# Fitting a minibinder to HrtA

The binder covers a surface of short helices, strands and loops on HrtA, a putative hemin import ATP-binding protein from the Terrabacteria group. The binder has 93 residues and meets this surface mainly through its second and third helices. All structures and binding outcomes here are computed predictions, and none comes from an assay.

Target sequence: MSVIEFKNVNKYFGSGSAKVHALKDINFSADKGEFVLILGPSGSGKSTFLTIAGNILSPSSGSVLINGKEIATYSNKEREQLRLEQIGFVLQAHNLVPYLTLKEQFELVDRVKKTGNLSSADLERLLAHLEIAELKDKYPNELSGGQSQRAAIARALYTDPEIILADEPTAALDSQRVKKVGTILQVLAKQQNKAVITVTHDLRLIEQADKIYELTDGQLVQKK

Starting binder sequence: MSIEEGYKIFEAFKNDFQREVYKIALRYEKEDQTDEVKEKIFKEWLNLFKERVKEASKTLKEFSPEDQKKLSDFYLSALEEVIITAVYEFLAR

The two are predicted to dock like this:
């Protein structure tokens, strides 16, 4: 079942002579249980794609559907709630709050989303699976790059979203660590029934993806 | 010029870009964050990105063709990451 779908999505910025056609007639879908890879070079439209898939900007034309409902029918407040409840972001920079411990990262989320987060037991299992359970009292600067990344993944999952949007989650990692991250993403998709959408240049993830799209100059083409 | 000097130069260019990206966002901080305002901000960020990539081509010419590719890949990726991070920090709220 498609949890997110783009139907003929276009995105323009500006008007008149300065108008830019950033996304060009995009068709895209991701189902629960799928690890989807979107491959594209810098400047291909990846940031615009992520912004629309994350429900931060609206398309200029076409339809974006979340669980079969067109987001154009939602108020701004409803879209904000949808982002909070249904979409987990994993950023390349990780963006953990530097003055909070790992445990406190989750407590901060509790202040923003009051219900529906992972139980303490489920969070403990997640942290153990990500091999960071021992690090709950550590600050971000006390974590390795790989530990920080797994912490960022855990934070994105804490709200129990159906959709994970990952931006360059394997950047600057050696091949062994890339394989580990790819396995985490596969497990999230398959065993936790999530749509995991990864936007990257990293070809080493191809073997692990269920669907593959290529994004070039605002055009998206499915390859697998 | 050495590749190590190149990385320092383009890191400085990325840091300046980040400051300008944040300045753009802060100009709108007292406005209601409507779709129109978010689109204005994002458009300004994309225009800045395009400008800085164009400017970088002049500095890249000071390096070997092999190093030009490495530095270009580094810089484009770094600038794109600044934009995506700023989207999350300023527009996703």
């Amino acid at each position: 079942m498609s949890v997110i779908e783009f139907k003929n999505v276009n995105k323009y910025f500006g008007s008149g002579s300065a108008k830019v056609h950033a996304l060009k007639d995009i068709n895209f879908s991701a189902d629960k249980g799928e690890f989807v890879l979107i491959l594209g070079p810098s400047g291909s439209g990846k940031s615009t794609f992520l912004t629309i898939a994350g429900n931060i900007l609206s398309p200029s034309s076409g339809s974006v559907l979340i669980n079969g409902k067109e987001i154009a029918t939602y108020s701004n407040k409803e879209r904000e709630q949808l982002r909070l409840e249904q979409i987990g972001f994993v950023l390349q920079a990780h963006n953990l709050v530097p003055y909070l411990t790992l445990k406190e990262q989750f407590e901060l989320v509790d202040r923003v989303k009051k219900t529906g987060n992972l139980s303490s037991a489920d969070l403990e299992r997640l942290l153990a699976h990500l091999e960071i359970a021992e690090l709950k009292d550590k600050y971000p600067n006390e974590l390795s790059g790989g530990q920080s990344q797994r912490a960022a993944i855990a934070r994105a999952l804490y709200t129990d979203p159906e959709i994970i949007l990952a931006d360059e989650p394997t950047a600057a990692l050696d091949s062994q660590r890339v394989k580990k991250v790819g396995t985490i993403l596969q497990v999230l998709a398959k065993q936790q029934n999530k749509a995991v959408i990864t936007v990257t240049h990293d070809l080493r993830l191809i073997e692990q993806a269920d669907k593959i799209y290529e994004l070039t100059d605002g055009q998206l083409v499915q390859k697998k | 010029m050495s590749i190590e000097e190149g990385y320092k130069i383009f890191e400085a260019f990325k840091n300046d870009f980040q400051r300008e990206v944040y300045k753009i966002a802060l100009r709108y901080e007292k406005e209601d964050q409507t779709d129109e305002v978010k689109e204005k901000i994002f458009k300004e960020w994309l225009n800045l990105f395009k400008e800085r990539v164009k400017e970088a081509s002049k500095t890249l010419k000071e390096f070997s063709p092999e190093d030009q590719k490495k530095l270009s890949d580094f810089y484009l990726s770094a600038l794109e990451e600044v934009i995506i991070t700023a989207v999350y920090e300023f527009l996703a709220r």

Each step makes one or more substitutions in the parent, the best binder so far, and is judged against it.

## The rim of the interface

How would Lys38 to Ile together with Lys43 to Tyr change the binder's engagement with the target? Predicted engagement stays about the same, so the parent is kept. On helix 2, Ile38 removes a positive charge near target Arg83 and touches target Ile56, while Tyr43 lies against target Phe13 and Gly14 as the lysine does. Binder Asp35 loses its hydrogen bond to target Ser58, so gains and losses may cancel.

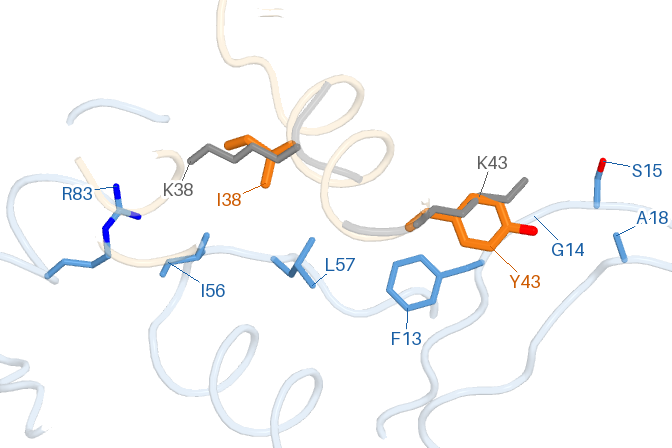
Lys38 to Ile and Lys43 to Tyr, with old side chains in gray, new ones in orange, and target residues including Phe13, Ile56 and Arg83 in blue. Each close-up shows one of several predicted models, with close polar atoms joined by dashes; the text counts only contacts that most of the models share.

Is the Glu89 to Ala variant a weaker or stronger partner for the target? Apparently neither, by prediction, and the parent stands. On helix 3, Glu89 hydrogen-bonds to target Asn95, whereas alanine makes no lasting contact. That bond seems to contribute little.

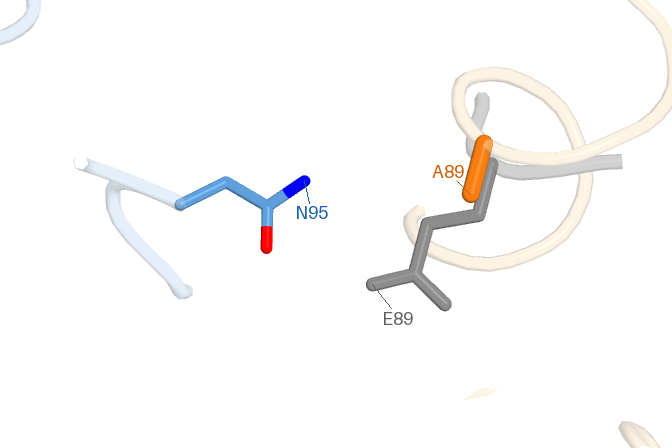
Glu89 to Ala beside target Asn95.

## Helix 3 against the target's core

Is binding enhanced by Ile84 to Trp? No, predicted binding is diminished, and isoleucine stays. Ile84 nestles against target Ser47, Leu50 and Asp167, while the variant cannot be placed reliably. The large indole ring probably does not fit.

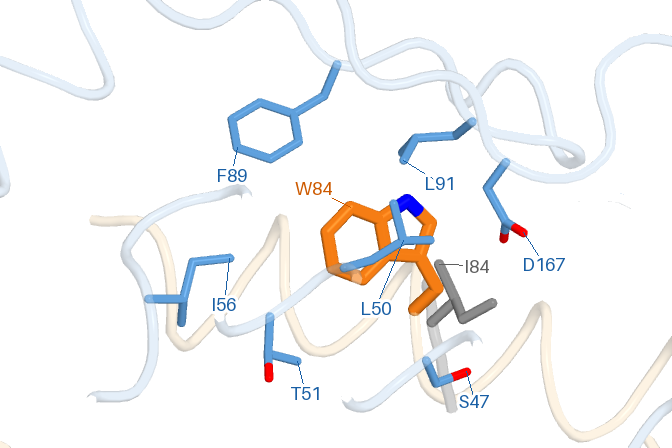
Ile84 to Trp among target Ser47, Leu50, Phe89 and Asp167.

Is Tyr88 to Phe likely to hurt the interaction? No, the modelled interaction stays about the same, and the parent is retained. Both rings rest on target Phe89 and Leu91, and phenylalanine also reaches target Ile56, though binder Ala92 loses its backbone hydrogen bond to target Arg83. The hydroxyl appears dispensable.

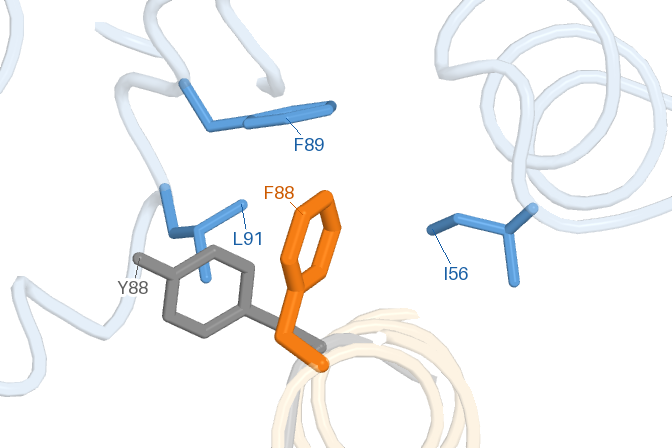
Tyr88 to Phe against target Ile56, Phe89 and Leu91.

Where does Glu81 to Gln with Val87 to Lys belong: stronger binder, weaker binder or no change? It is predicted to be a far weaker binder and is dropped. In the parent, Glu81 touches target Gln92 and hydrogen-bonds to the backbone of target Ala93, while Val87 meets target Ile56. The variant has no dependable placement. A charge beside that hydrophobic isoleucine could be costly, but neither substitution is tested alone.

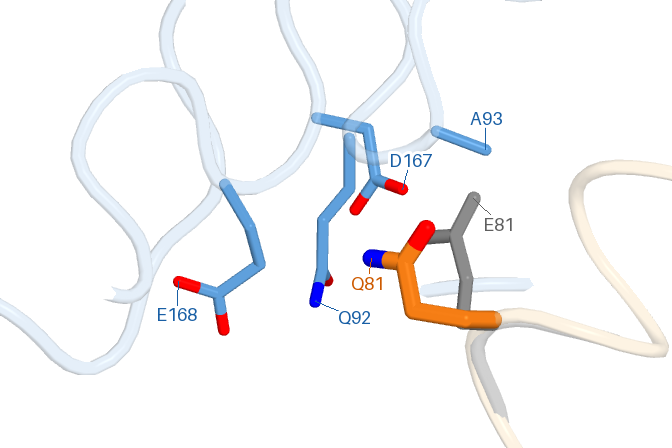
Glu81 to Gln, laid onto the parent's pose, near target Gln92, Ala93 and Asp167.

How would Ile84 to Lys change engagement? It greatly weakens predicted engagement, and the parent remains. Isoleucine's contacts with target Ser47, Leu50 and Asp167 give way to an uncertain binding mode. Lysine might seem a good match for the aspartate, but burying its long, charged side chain probably costs more than any pairing repays.

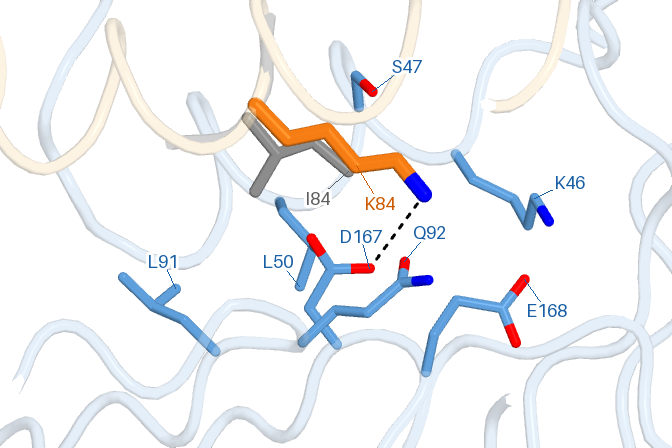
Ile84 to Lys among target Lys46, Ser47, Leu50 and Asp167.

Does Glu81 to Ser with Val87 to Ala make a weaker or stronger partner? Stronger, the prediction suggests, and this variant becomes the parent. Glu81 holds a negative charge close to target Asp167, whereas Ser81 hydrogen-bonds to both that aspartate and target Gln92. Ala87 keeps valine's contact with target Ile56, and binder Phe42 and Ala92 gain contacts with target Thr51 and Arg83, respectively. Trading repulsion for a hydrogen bond is a plausible explanation, though the credit belongs to the pair.

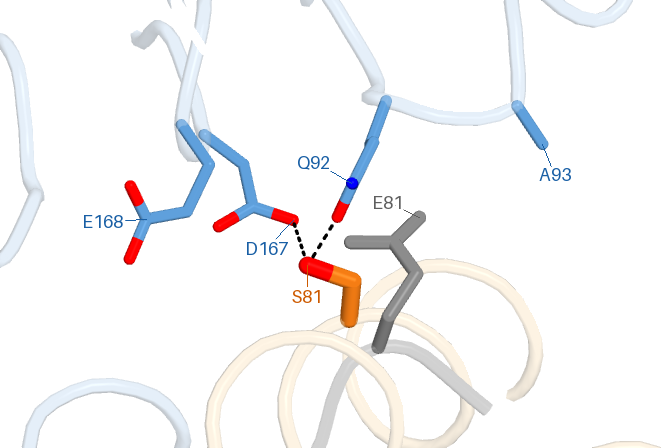
Glu81 to Ser beside target Gln92, Ala93 and Asp167.

## The aromatic residues of helix 2

Is binding enhanced by Phe42 to His? No, computed binding is sharply diminished, so phenylalanine stays. Its ring spans target Phe13, Ser47, Thr48, Thr51 and Leu57, and histidine keeps only Phe13 and Leu57 of these. The smaller, more polar ring seems to cover this patch poorly.

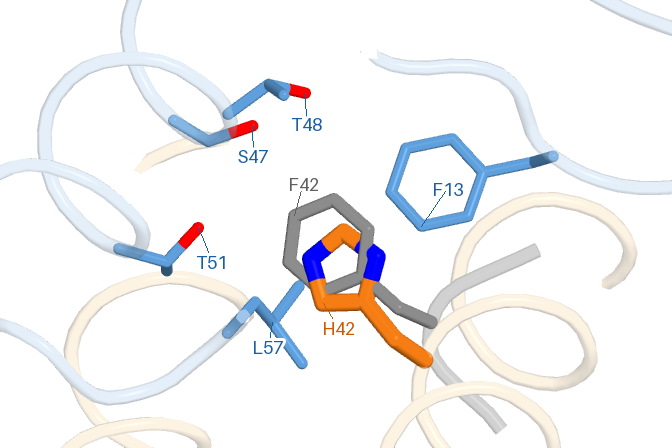
Phe42 to His among target Phe13, Ser47, Thr48, Thr51 and Leu57.

Is Phe42 to His combined with Phe49 to Gly likely to hurt the interaction? Yes, it is predicted to hurt badly, and neither is kept. His42 again reaches only target Phe13 and Leu57, and Gly49 gives up a faint contact with target Gly43. Histidine alone already causes a large drop, so the glycine's share is unclear.

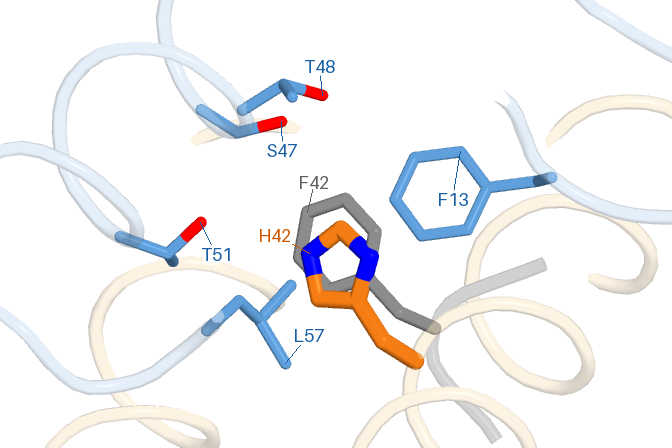
Phe42 to His in the double variant, with target Phe13, Thr48, Thr51 and Leu57.

## Helix 3 and the neighboring loops

Does Asp73 to Thr with Ser81 to Tyr count as a stronger binder, a weaker binder or no change? A much weaker binder is predicted, and the parent holds. Asp73 only grazes target His201, while Ser81 hydrogen-bonds to target Gln92 and Asp167. The variant finds no reliable position. Crowding by tyrosine is a reasonable guess, but the two effects cannot be separated.

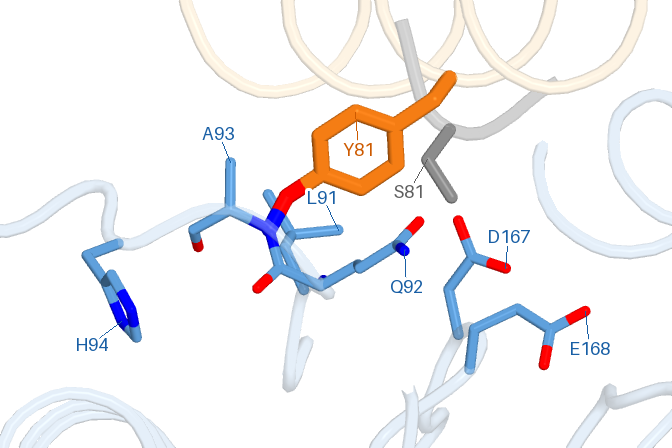
Ser81 to Tyr near target Gln92, Ala93, Asp167 and Glu168.

What would Ile83 to Ser do to engagement? It greatly weakens modelled engagement and is set aside. Ile83 merely brushes target Ser47 and serine makes no persistent contact, so the contacts do not explain so large a loss. Isoleucine may instead support the binder's own fold.

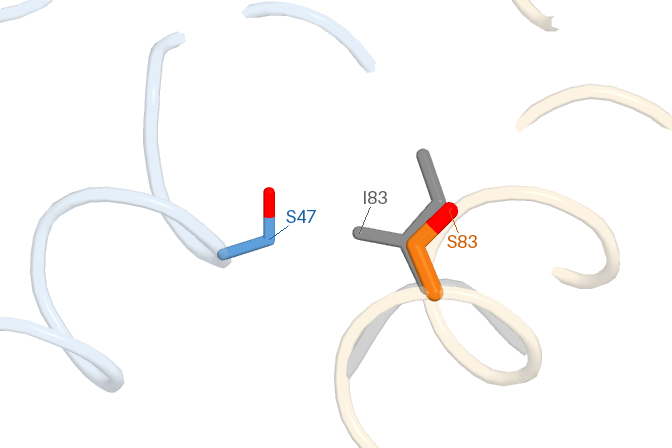
Ile83 to Ser near target Ser47.

Is the Glu80 to Thr variant a weaker or stronger partner? Far weaker, according to the prediction, so glutamate is retained. Binder Glu80 forms a salt bridge with target Lys46, hydrogen-bonds to the backbone of target Gly43 and touches target Ser42. Threonine only skims target Ser42 and Ser47, apparently lacking the reach and negative charge that suit this site.

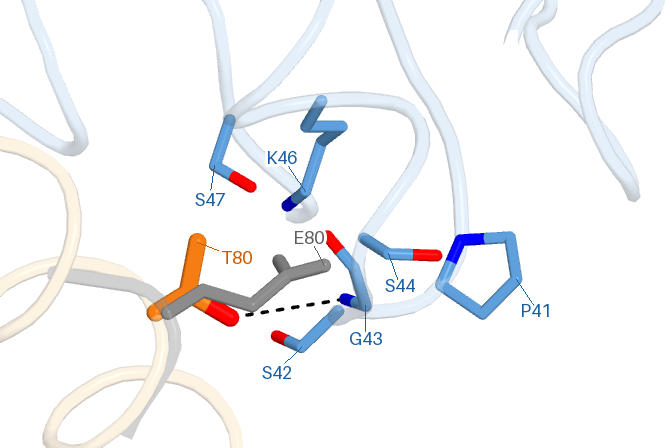
Glu80 to Thr beside target Ser42, Gly43, Lys46 and Ser47.

Does Ala87 to Met enhance binding? No, predicted binding is diminished, and alanine stays. Alanine touches only target Ile56, while methionine also reaches target Leu50, Thr51 and Phe89. However, binder Ser81 loses its hydrogen bond to target Asp167, and binder Glu39 and Leu76 lose close packing with target Lys11 and Ser42, respectively. The added bulk may nudge the binder out of position.

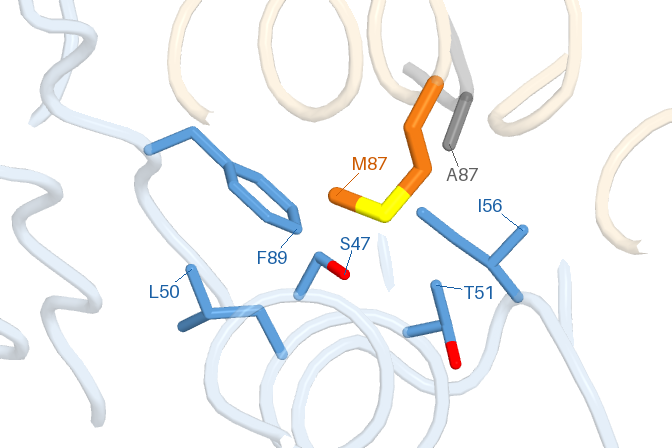
Ala87 to Met among target Leu50, Thr51, Ile56 and Phe89.

Is Leu76 to Gly likely to hurt the interaction? No, it is actually predicted to help, and the variant becomes the parent. Leucine leans on target Ser42, which glycine scarcely reaches, and binder Phe49 now settles against that serine. Glycine usually destabilizes a helix, but here the freed space may allow a closer fit to the target's loop.

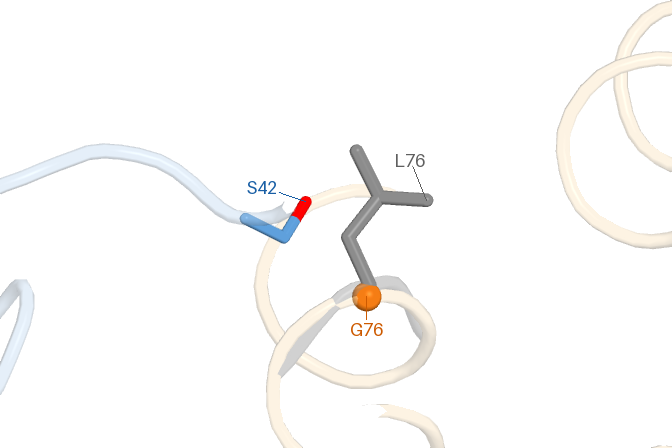
Leu76 to Gly beside target Ser42.

## Helix 2 along the target's strand

Which bin fits Glu39 to Asp: stronger binder, weaker binder or no change? The prediction is a stronger binder, which is carried forward as the parent. Both acids form a salt bridge with target Lys11 and touch target Phe13, though aspartate no longer lies along the lysine. The shorter side chain may hold the charge pair with less flexibility, but the contacts alone do not explain the gain.

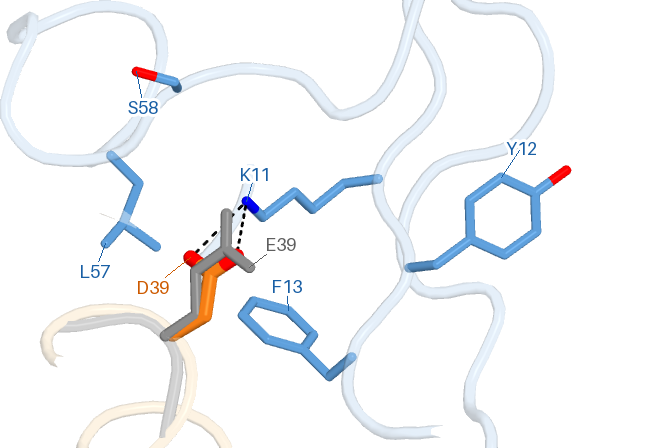
Glu39 to Asp near target Lys11 and Phe13.

How would Leu46 to Val alter engagement? It weakens predicted engagement, and leucine is kept. Binder Leu46 rests against target Phe13, whereas valine has no consistent contact and is probably too short to reach the ring.

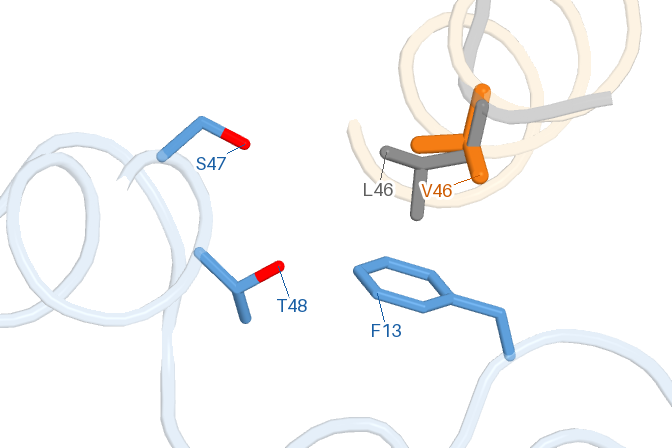
Leu46 to Val near target Phe13, Ser47 and Thr48.

## The center and edge of helix 3

Does Ile84 to Val with Glu89 to Leu give a weaker or stronger partner? Apparently neither in the prediction, so the parent is unchanged. Val84 preserves isoleucine's contacts with target Ser47, Leu50 and Asp167, while Leu89 meets target Asn95 more lightly than glutamate does. A slightly smaller branched side chain seems tolerated at binder position 84, at least in this pairing.

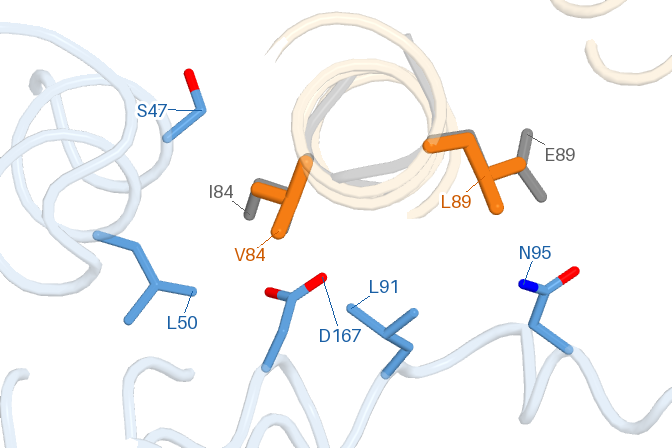
Ile84 to Val and Glu89 to Leu with target Ser47, Leu50, Asn95 and Asp167.

## The whole interface

The best design of the series carries Glu39 to Asp, Leu76 to Gly, Glu81 to Ser and Val87 to Ala. Its predicted binding is far better than that of the starting design, and its interface is modelled with confidence.

Final binder sequence: MSIEEGYKIFEAFKNDFQREVYKIALRYEKEDQTDEVKDKIFKEWLNLFKERVKEASKTLKEFSPEDQKKLSDFYGSALESVIITAAYEFLAR

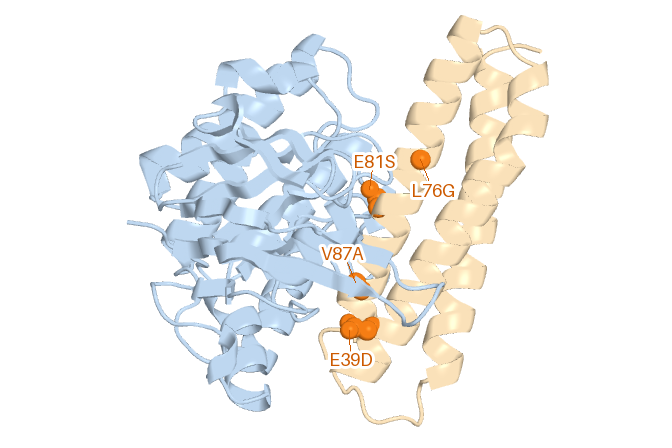
The final complex, with the target in pale blue, the binder in pale orange and side chains that differ from the start as orange spheres.

On binder helix 2, the predictions favor phenylalanine at 42 to cover the patch around target Phe13 and Thr51, and leucine at 46 to reach the same target ring. Aspartate is preferred to glutamate at 39, opposite target Lys11.

On helix 3, they favor glutamate at 80 for target Lys46 and a compact, branched hydrophobic residue at 84 against target Leu50. Isoleucine is worth keeping at 83 despite its slight contact. Small residues do well nearby: glycine at 76, and a hydrogen-bonding serine at 81 paired with alanine at 87. Either tyrosine or phenylalanine serves at 88, and binder positions 38, 43 and 89 tolerate the substitutions tried.

The predictions disfavor great bulk or positive charge at binder position 84, long side chains at 87, and smaller replacements at 42, 46, 80 and 83. A large ring or a negative charge at 81, next to target Asp167, is probably also best avoided, though that evidence comes only from paired substitutions.